Student: What is the starting design, and how does it sit on its target?
The target is a SiaC family regulatory phosphoprotein domain-containing protein from the Bacteroidota/Chlorobiota group: MEVIKIIGTDDTPSVTLDAQNEIFEISGRSLPEDVAAFYEPILDWLDRYAEEPNEKTVFNFKLVYFNTASSKLILDILLKLEEMHEDDKEILIRWHFPEDDEDMEEAGEEYADIVEVPFEQVSYSLD
The starting minibinder is: DEEEEEEDEDFAEAMRLLRKLKHGLADDAEIERLRRLAPILAETGDDYATRRLIRKIRRALEEAQ

The two are predicted to dock like this:
């Protein structure tokens, strides 16, 4: 599978999708001007990955902020991972949030309640 | 874009109500609101996340009967 590596900006997240090295990470801030265009290559990659996913996928979200438009595309990603889980692949979502960010912690809890895939909530210090 | 914001608000409400239903915390009015939201979402969006959310809503409503 090809590797996706997108360098983040102040308004768009960093993304690394590398199945061979088992790296699945989205981090930073998500406020793209065209949210559909930004996430399209990521969603397309996941559709191809889902044809022969790894036996285990640990997908990391390390977002410090995302807007409402991005929240729908984030759910899209999670639902594609859920479909792999429904097909008997091991999926773990690791939702990282800054320890003092109640909004990001709550966002992870809301997603974890909606999608039927294992979630791990991980706090971290911004120090 | 006001249309996208209105769709996002219905989407966000549907997620919150589905969460309440799955936890057994939704009252009759909230269940009825969720039942009405499913066709509204279907009319305003055909994207993957919206279609999957509608499926989850309908499944959860059937299980609550």
């Amino acid at each position: 599978m090809e590797v996706i590596k997108i360098i983040g900006t102040d308004d768009t997240p960093s993304v690394t999708l590398d199945a061979q090295n088992e790296i699945f990470e989205i981090s930073g801030r998500s406020l793209p001007e065209d949210v559909a265009a930004f996430y399209e290559p990521i969603l397309d990659w996941l559709d191809r990955y889902a044809e022969e996913p790894n036996e285990k996928t640990v997908f990391n979200f390390k977002l410090v902020y995302f807007n409402t438009a991005s929240s729908k595309l984030i759910l899209d990603i999670l639902l594609k991972l859920e479909e792999m889980h429904e097909d008997d692949k091991e999926i773990l979502i690791r939702w990282h949030f800054p320890e003092d960010d109640e909004d990001m912690e709550e966002a992870g809890e809301e997603y974890a309640d909606i999608v039927e895939v294992p979630f791990e909530q991980v706090s971290y210090s911004l120090d | 874009d006001e249309e996208e914001e209105e769709e996002d608000e219905d989407f966000a409400e549907a997620m919150r109500l589905l969460r309440k239903l799955k936890h057994g915390l939704a009252d009759d009015a909230e269940i009825e609101r969720l039942r009405r939201l499913a066709p509204i979402l279907a009319e305003t969006g055909d994207d993957y996340a919206t279609r999957r959310l509608i499926r989850k809503i309908r499944r959860a409503l059937e299980e609550a009967q």

Tutor: All structures and binding effects here are computed estimates, untested by experiment. The binder lays helices 1 and 3 against a mostly helical surface. On helix 1, Phe11 and Met15 meet the target's Leu75, while Arg19 pairs with its Asp113. Loop residue Asp47 and helix 3's Thr50 hold the target's Lys72, and Arg52 and Lys56 reach its Glu82. Residues numbered above 65 always belong to the target.

Student: The first trial swaps Arg19 to Ile and Thr50 to Glu. What happens?

Tutor: Predicted binding is about unchanged, so the start remains the running best. Position 19 gives up its salt bridge to the target's Asp113 but reaches Ile114, while Glu50 replaces a hydrogen bond to Lys72 with a salt bridge. Gains and losses may cancel.

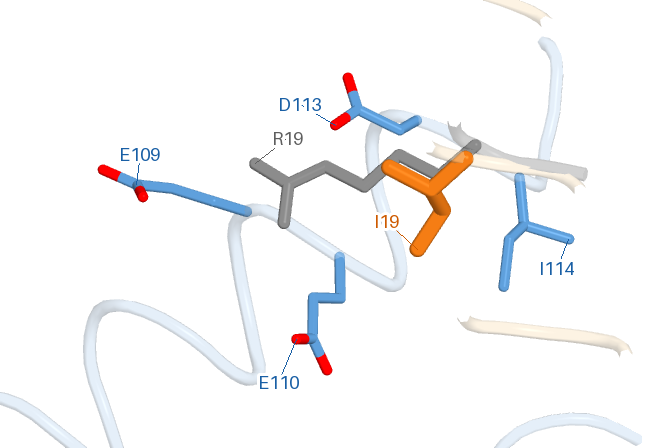
Arg19 to Ile near Glu110, Asp113 and Ile114, with the old side chain gray, the new one orange and target residues blue. Only one of the repeated predictions is pictured each time, with dashes for its possible hydrogen bonds; the discussion ignores those that don't recur across predictions.

Student: What about Ala49 to Pro?

Tutor: It is favored by the calculation and becomes the running best. Alanine touches only the target's Asp76, whereas proline also rests against Lys72. Proline often suits the beginning of a helix, so its ring may steady helix 3 while adding contact.

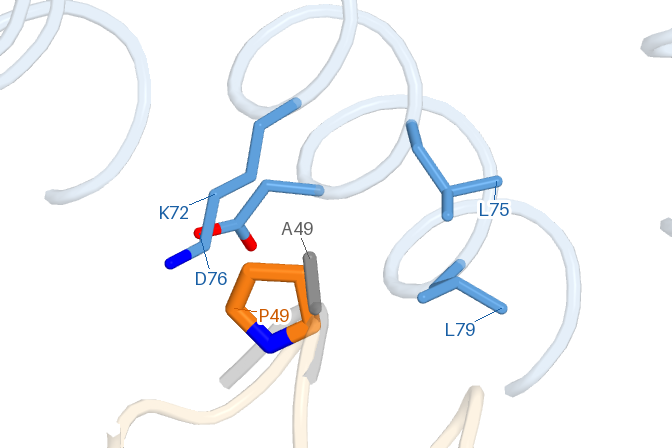
Ala49 to Pro beside the target's Lys72, Leu75 and Asp76.

Student: And Tyr48 to Val with Pro49 to Phe?

Tutor: The pair underperforms badly in silico, and the binder cannot be placed reliably. Valine lacks the reach and hydroxyl that let Tyr48 hydrogen-bond to the target's Glu83 and Leu79 backbone, and phenylalanine may crowd proline's spot. Either could be responsible.

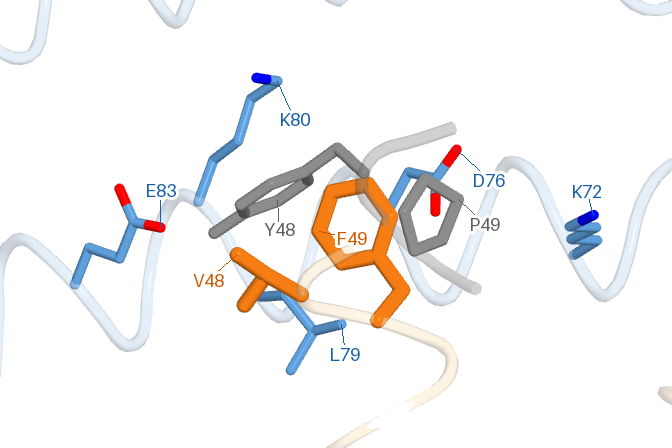
Tyr48 to Val and Pro49 to Phe, with the target's Lys72, Asp76, Leu79 and Glu83.

Student: How does Pro49 to Lys with Lys56 to Phe fare?

Tutor: It is strongly disfavored by the calculation, again with no dependable binding arrangement. Lys49 could bring positive charge near the target's Lys72, and Phe56 cannot keep the salt bridge to Glu82, but these explanations are tentative.

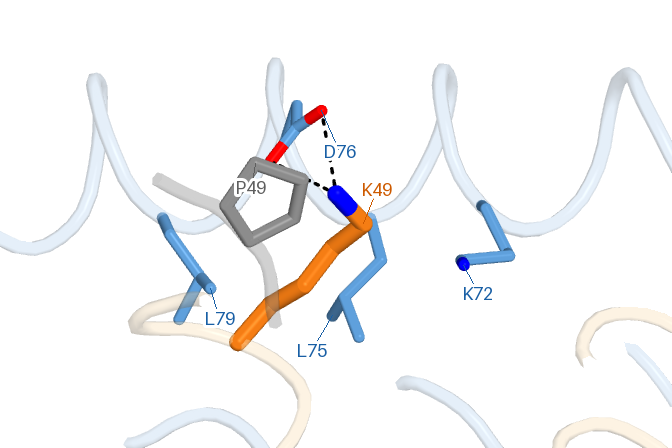
Pro49 to Lys near the target's Lys72, Asp76 and Leu79.

Student: What comes of Asp8 to Asn with Arg19 to His?

Tutor: Together they are predicted to strengthen binding greatly, giving a new running best. On helix 1, Asn8 keeps aspartate's contacts with the target's Thr68 and Ala69, without the charge. His19 still lies against Glu109 and Glu110, but trades arginine's salt bridges for a hydrogen bond to Asp113, which the binder's Lys22 now also touches. Shedding negative charge near an acidic target may help, as may histidine's compact fit; neither swap can be credited alone.

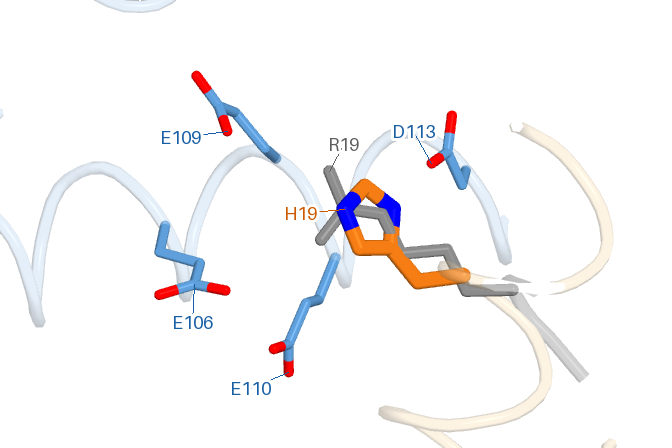
Arg19 to His among the target's Glu109, Glu110 and Asp113.

Student: Suppose Phe11 goes to Trp and Asp47 to Glu?

Tutor: That design falls far short of the running best in silico. Trp11 keeps the target's Lys72 and Leu75 and adds a hydrogen bond to Ser71. However, Glu47 loses aspartate's salt bridge to Lys72, and the binder's Pro49 and Thr50 let go of that lysine too. Keeping the charge seems insufficient to preserve the loop's geometry.

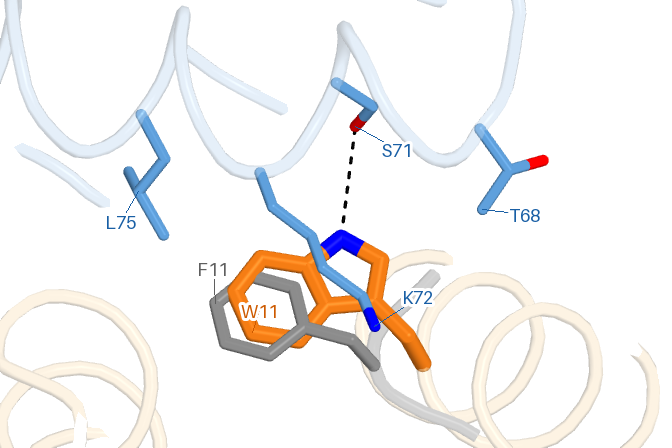
Phe11 to Trp beside the target's Ser71, Lys72 and Leu75.

Student: And Arg16 to Lys with Asp47 to Pro?

Tutor: A large weakening of binding is predicted. Lys16 on helix 1 forms a salt bridge with the target's Glu110, which arginine merely touches. Yet Pro47 makes no lasting contact, and Pro49 and Thr50 again release Lys72. The repeated pattern suggests that Asp47 organizes this cluster.

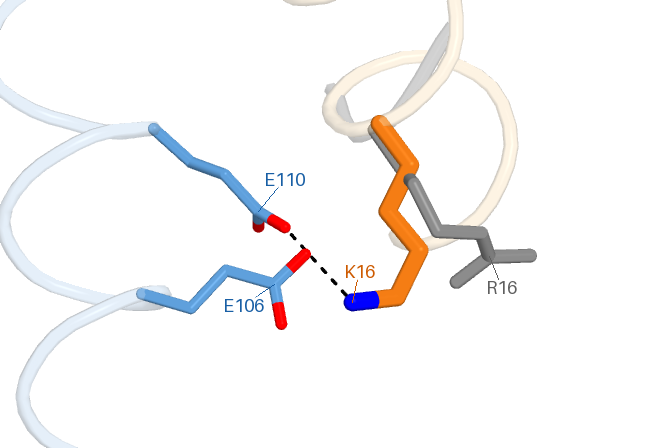
Arg16 to Lys near the target's Glu106 and Glu110.

Student: What does Phe11 to Glu with Arg52 to Asn do?

Tutor: The calculation disfavors it heavily and finds no trustworthy placement. Glutamate puts a charge where a ring meets the target's hydrophobic Leu75. Asparagine cannot supply the salt bridges Arg52 makes in the running best with Glu82, Glu83 and Glu86. Both losses could matter.

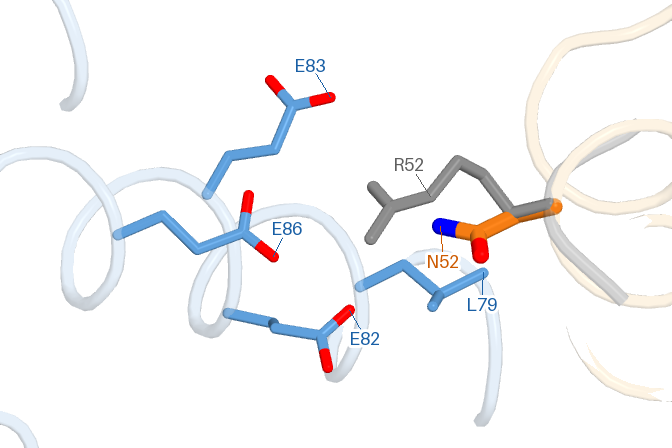
Arg52 to Asn, laid onto the earlier design's pose, with the target's Leu79, Glu82, Glu83 and Glu86.

Student: How about Phe11 to Tyr with Lys56 to His?

Tutor: This underperforms by a wide margin in silico. Tyr11 retains the target's Lys72 but loses Leu75. His56 keeps lysine's hold on Ile114, including the backbone hydrogen bond, but drops the salt bridge to Glu82. The binder's Tyr48 also loses its hydrogen bonds, so the cause is hard to assign.

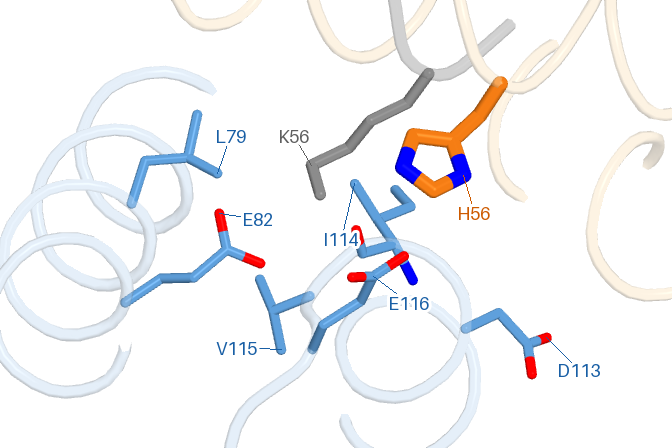
Lys56 to His near the target's Glu82 and Ile114.

Student: And Phe11 to Gln with Arg52 to His?

Tutor: Binding is predicted to weaken sharply. Polar Gln11 also loses the target's Leu75. His52 stays against Leu79 and hydrogen-bonds to the Ile114 backbone, but arginine's salt bridges disappear, probably because histidine is shorter and mostly uncharged.

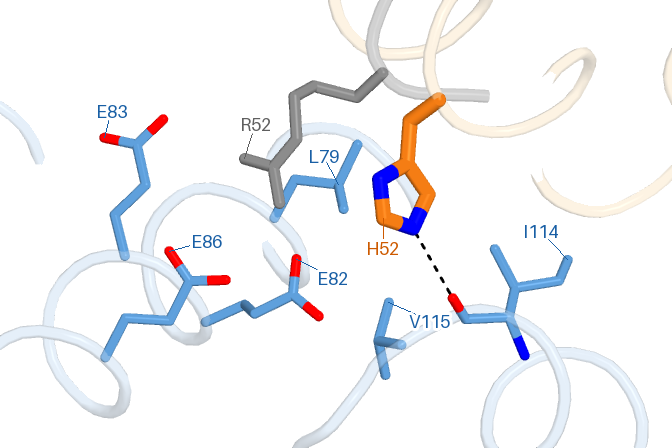
Arg52 to His with the target's Leu79, Glu82, Glu83, Glu86 and Ile114.

Student: What follows from Glu9 to Asp with Arg52 to Glu?

Tutor: The pair is strongly disfavored by the calculation. Position 9 on helix 1 only grazes the target's Thr68 in either form. Glu52 keeps Leu79 but loses the salt bridges, placing negative charge near Glu82, Glu83 and Glu86. That reversal is the likelier cause.

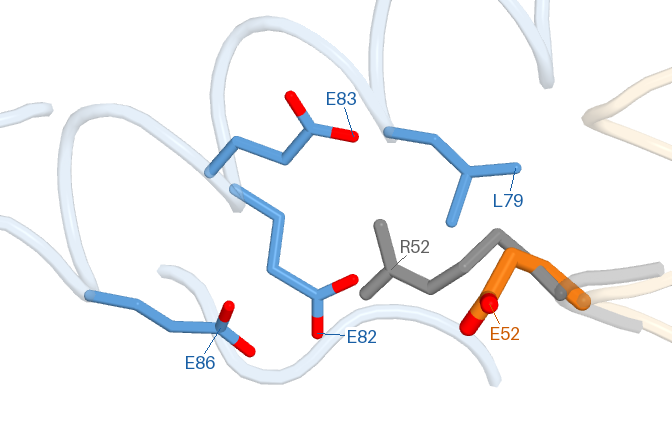
Arg52 to Glu near the target's Leu79, Glu82, Glu83 and Glu86.

Student: What about Leu18 to Phe with Leu53 to Tyr?

Tutor: They underperform in silico. Both leucines only skim the target, while Phe18 on helix 1 presses against its Ile114 and Tyr53 on helix 3 against Leu75 and Ile114. Meanwhile the binder's Phe11 loses Leu75, and Lys22 and Tyr48 lose hydrogen bonds to the target's backbone. The added bulk may displace more useful contacts.

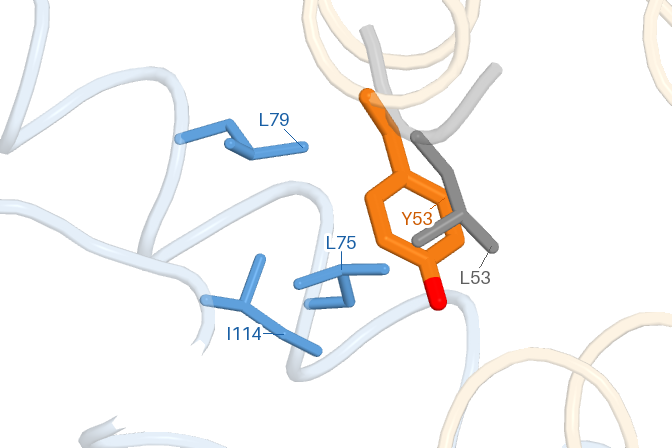
Leu53 to Tyr beside the target's Leu75, Leu79 and Ile114.

Student: And Met15 to Ala with Lys56 to Val?

Tutor: This pair outperforms the running best in silico and replaces it. Met15 touches the target's Ser71, Leu75, Tyr111 and Ile114, whereas alanine hardly reaches the surface. Val56 gives up the Glu82 salt bridge and Ile114 backbone hydrogen bond, and Tyr48 loses its hydrogen bonds too. In return, Arg52 bonds to that Ile114 backbone, Pro49 reaches Leu75, and Asp47 lies against Lys72. Smaller side chains may let the helices settle better, though the contacts alone do not explain the gain.

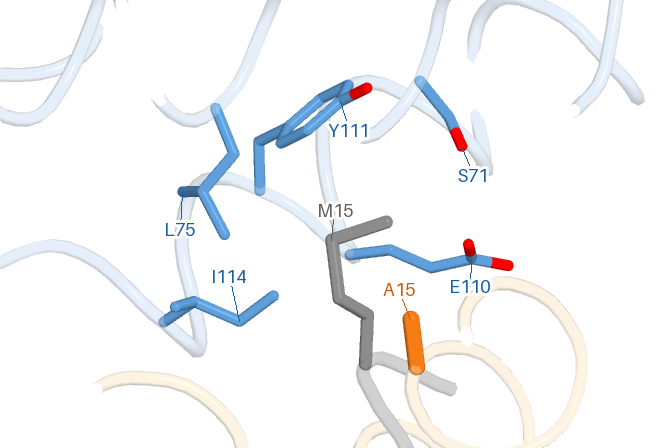
Met15 to Ala with the target's Ser71, Leu75, Tyr111 and Ile114.

Student: What does Phe11 to Tyr do by itself?

Tutor: It is predicted to weaken binding. Phenylalanine contacts the target's Ser71, Lys72 and Leu75, while tyrosine retains only Lys72. The extra hydroxyl probably shifts the ring away from its hydrophobic partner, and Tyr48 regaining its hydrogen bond to Glu83 does not compensate.

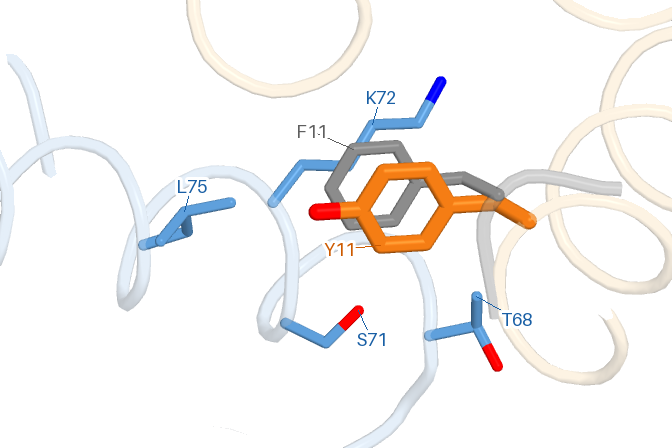
Phe11 to Tyr near the target's Ser71, Lys72 and Leu75.

Student: How do Glu32 to Ala and Gly45 to Ala fare?

Tutor: The calculation rates them about level with the running best, which stays. Position 32 on helix 2 makes no lasting target contact either way. In the loop, Ala45 just brushes the target's Lys72, where glycine has no stable contact, apparently adding too little to matter.

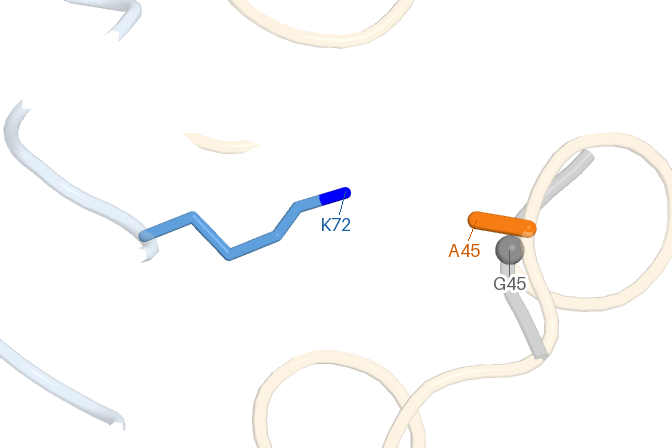
Gly45 to Ala near the target's Lys72.

Student: And Glu32 to Ala alone?

Tutor: Again, predicted binding is essentially unchanged, and the swap is not kept. Neither side chain engages the target, which probably explains the indifference.

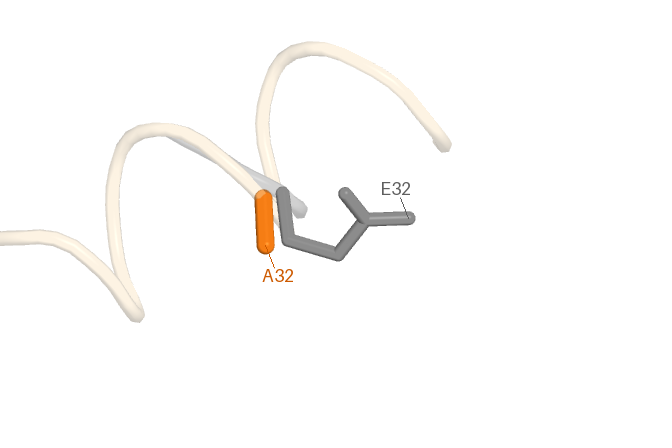
Glu32 to Ala, with no target residue close enough to be drawn.

Student: Which design is best overall?

Tutor: The one carrying Ala49 to Pro, Asp8 to Asn, Arg19 to His, Met15 to Ala and Lys56 to Val. It far outperforms the start in silico, with a confidently modeled interface.
Its sequence is: DEEEEEENEDFAEAARLLHKLKHGLADDAEIERLRRLAPILAETGDDYPTRRLIRVIRRALEEAQ

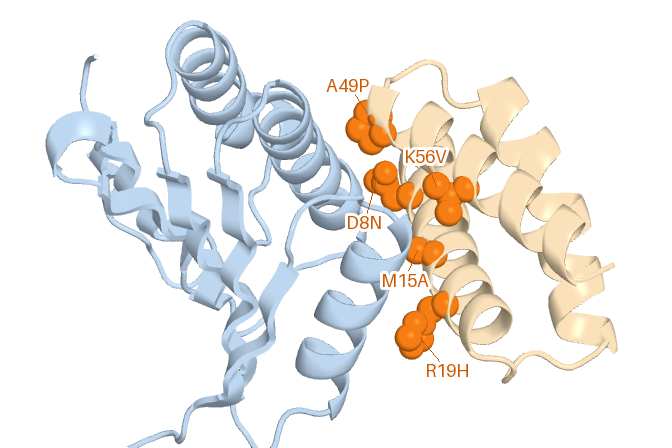
The final complex, with the target pale blue, the binder pale orange and side chains that differ from the start as orange spheres.

Student: So what does this target want from a binder?

Tutor: The predictions favor a plain aromatic ring at binder position 11 against the target's Leu75, and a short acidic side chain at 47 that holds Lys72 alongside Pro49 and Thr50. They favor a long, positive side chain at 52, lying across Leu79 and Ile114 and pairing with Glu82, with Tyr48 also covering Leu79. On helix 1, Asn8 and His19 are favored as a pair, with His19, Lys22 and His23 hydrogen-bonding to the target's Asp113. Small residues at 15 and 56 are likewise favored together.

The calculations argue against polar replacements at 11, changing Asp47, removing or reversing the charge at 52, large side chains at 49, and bulky rings at both 18 and 53. Only the swaps of Ala49 to Pro and Phe11 to Tyr show an effect in isolation, so the other preferences are inferred from paired swaps and modeled contacts.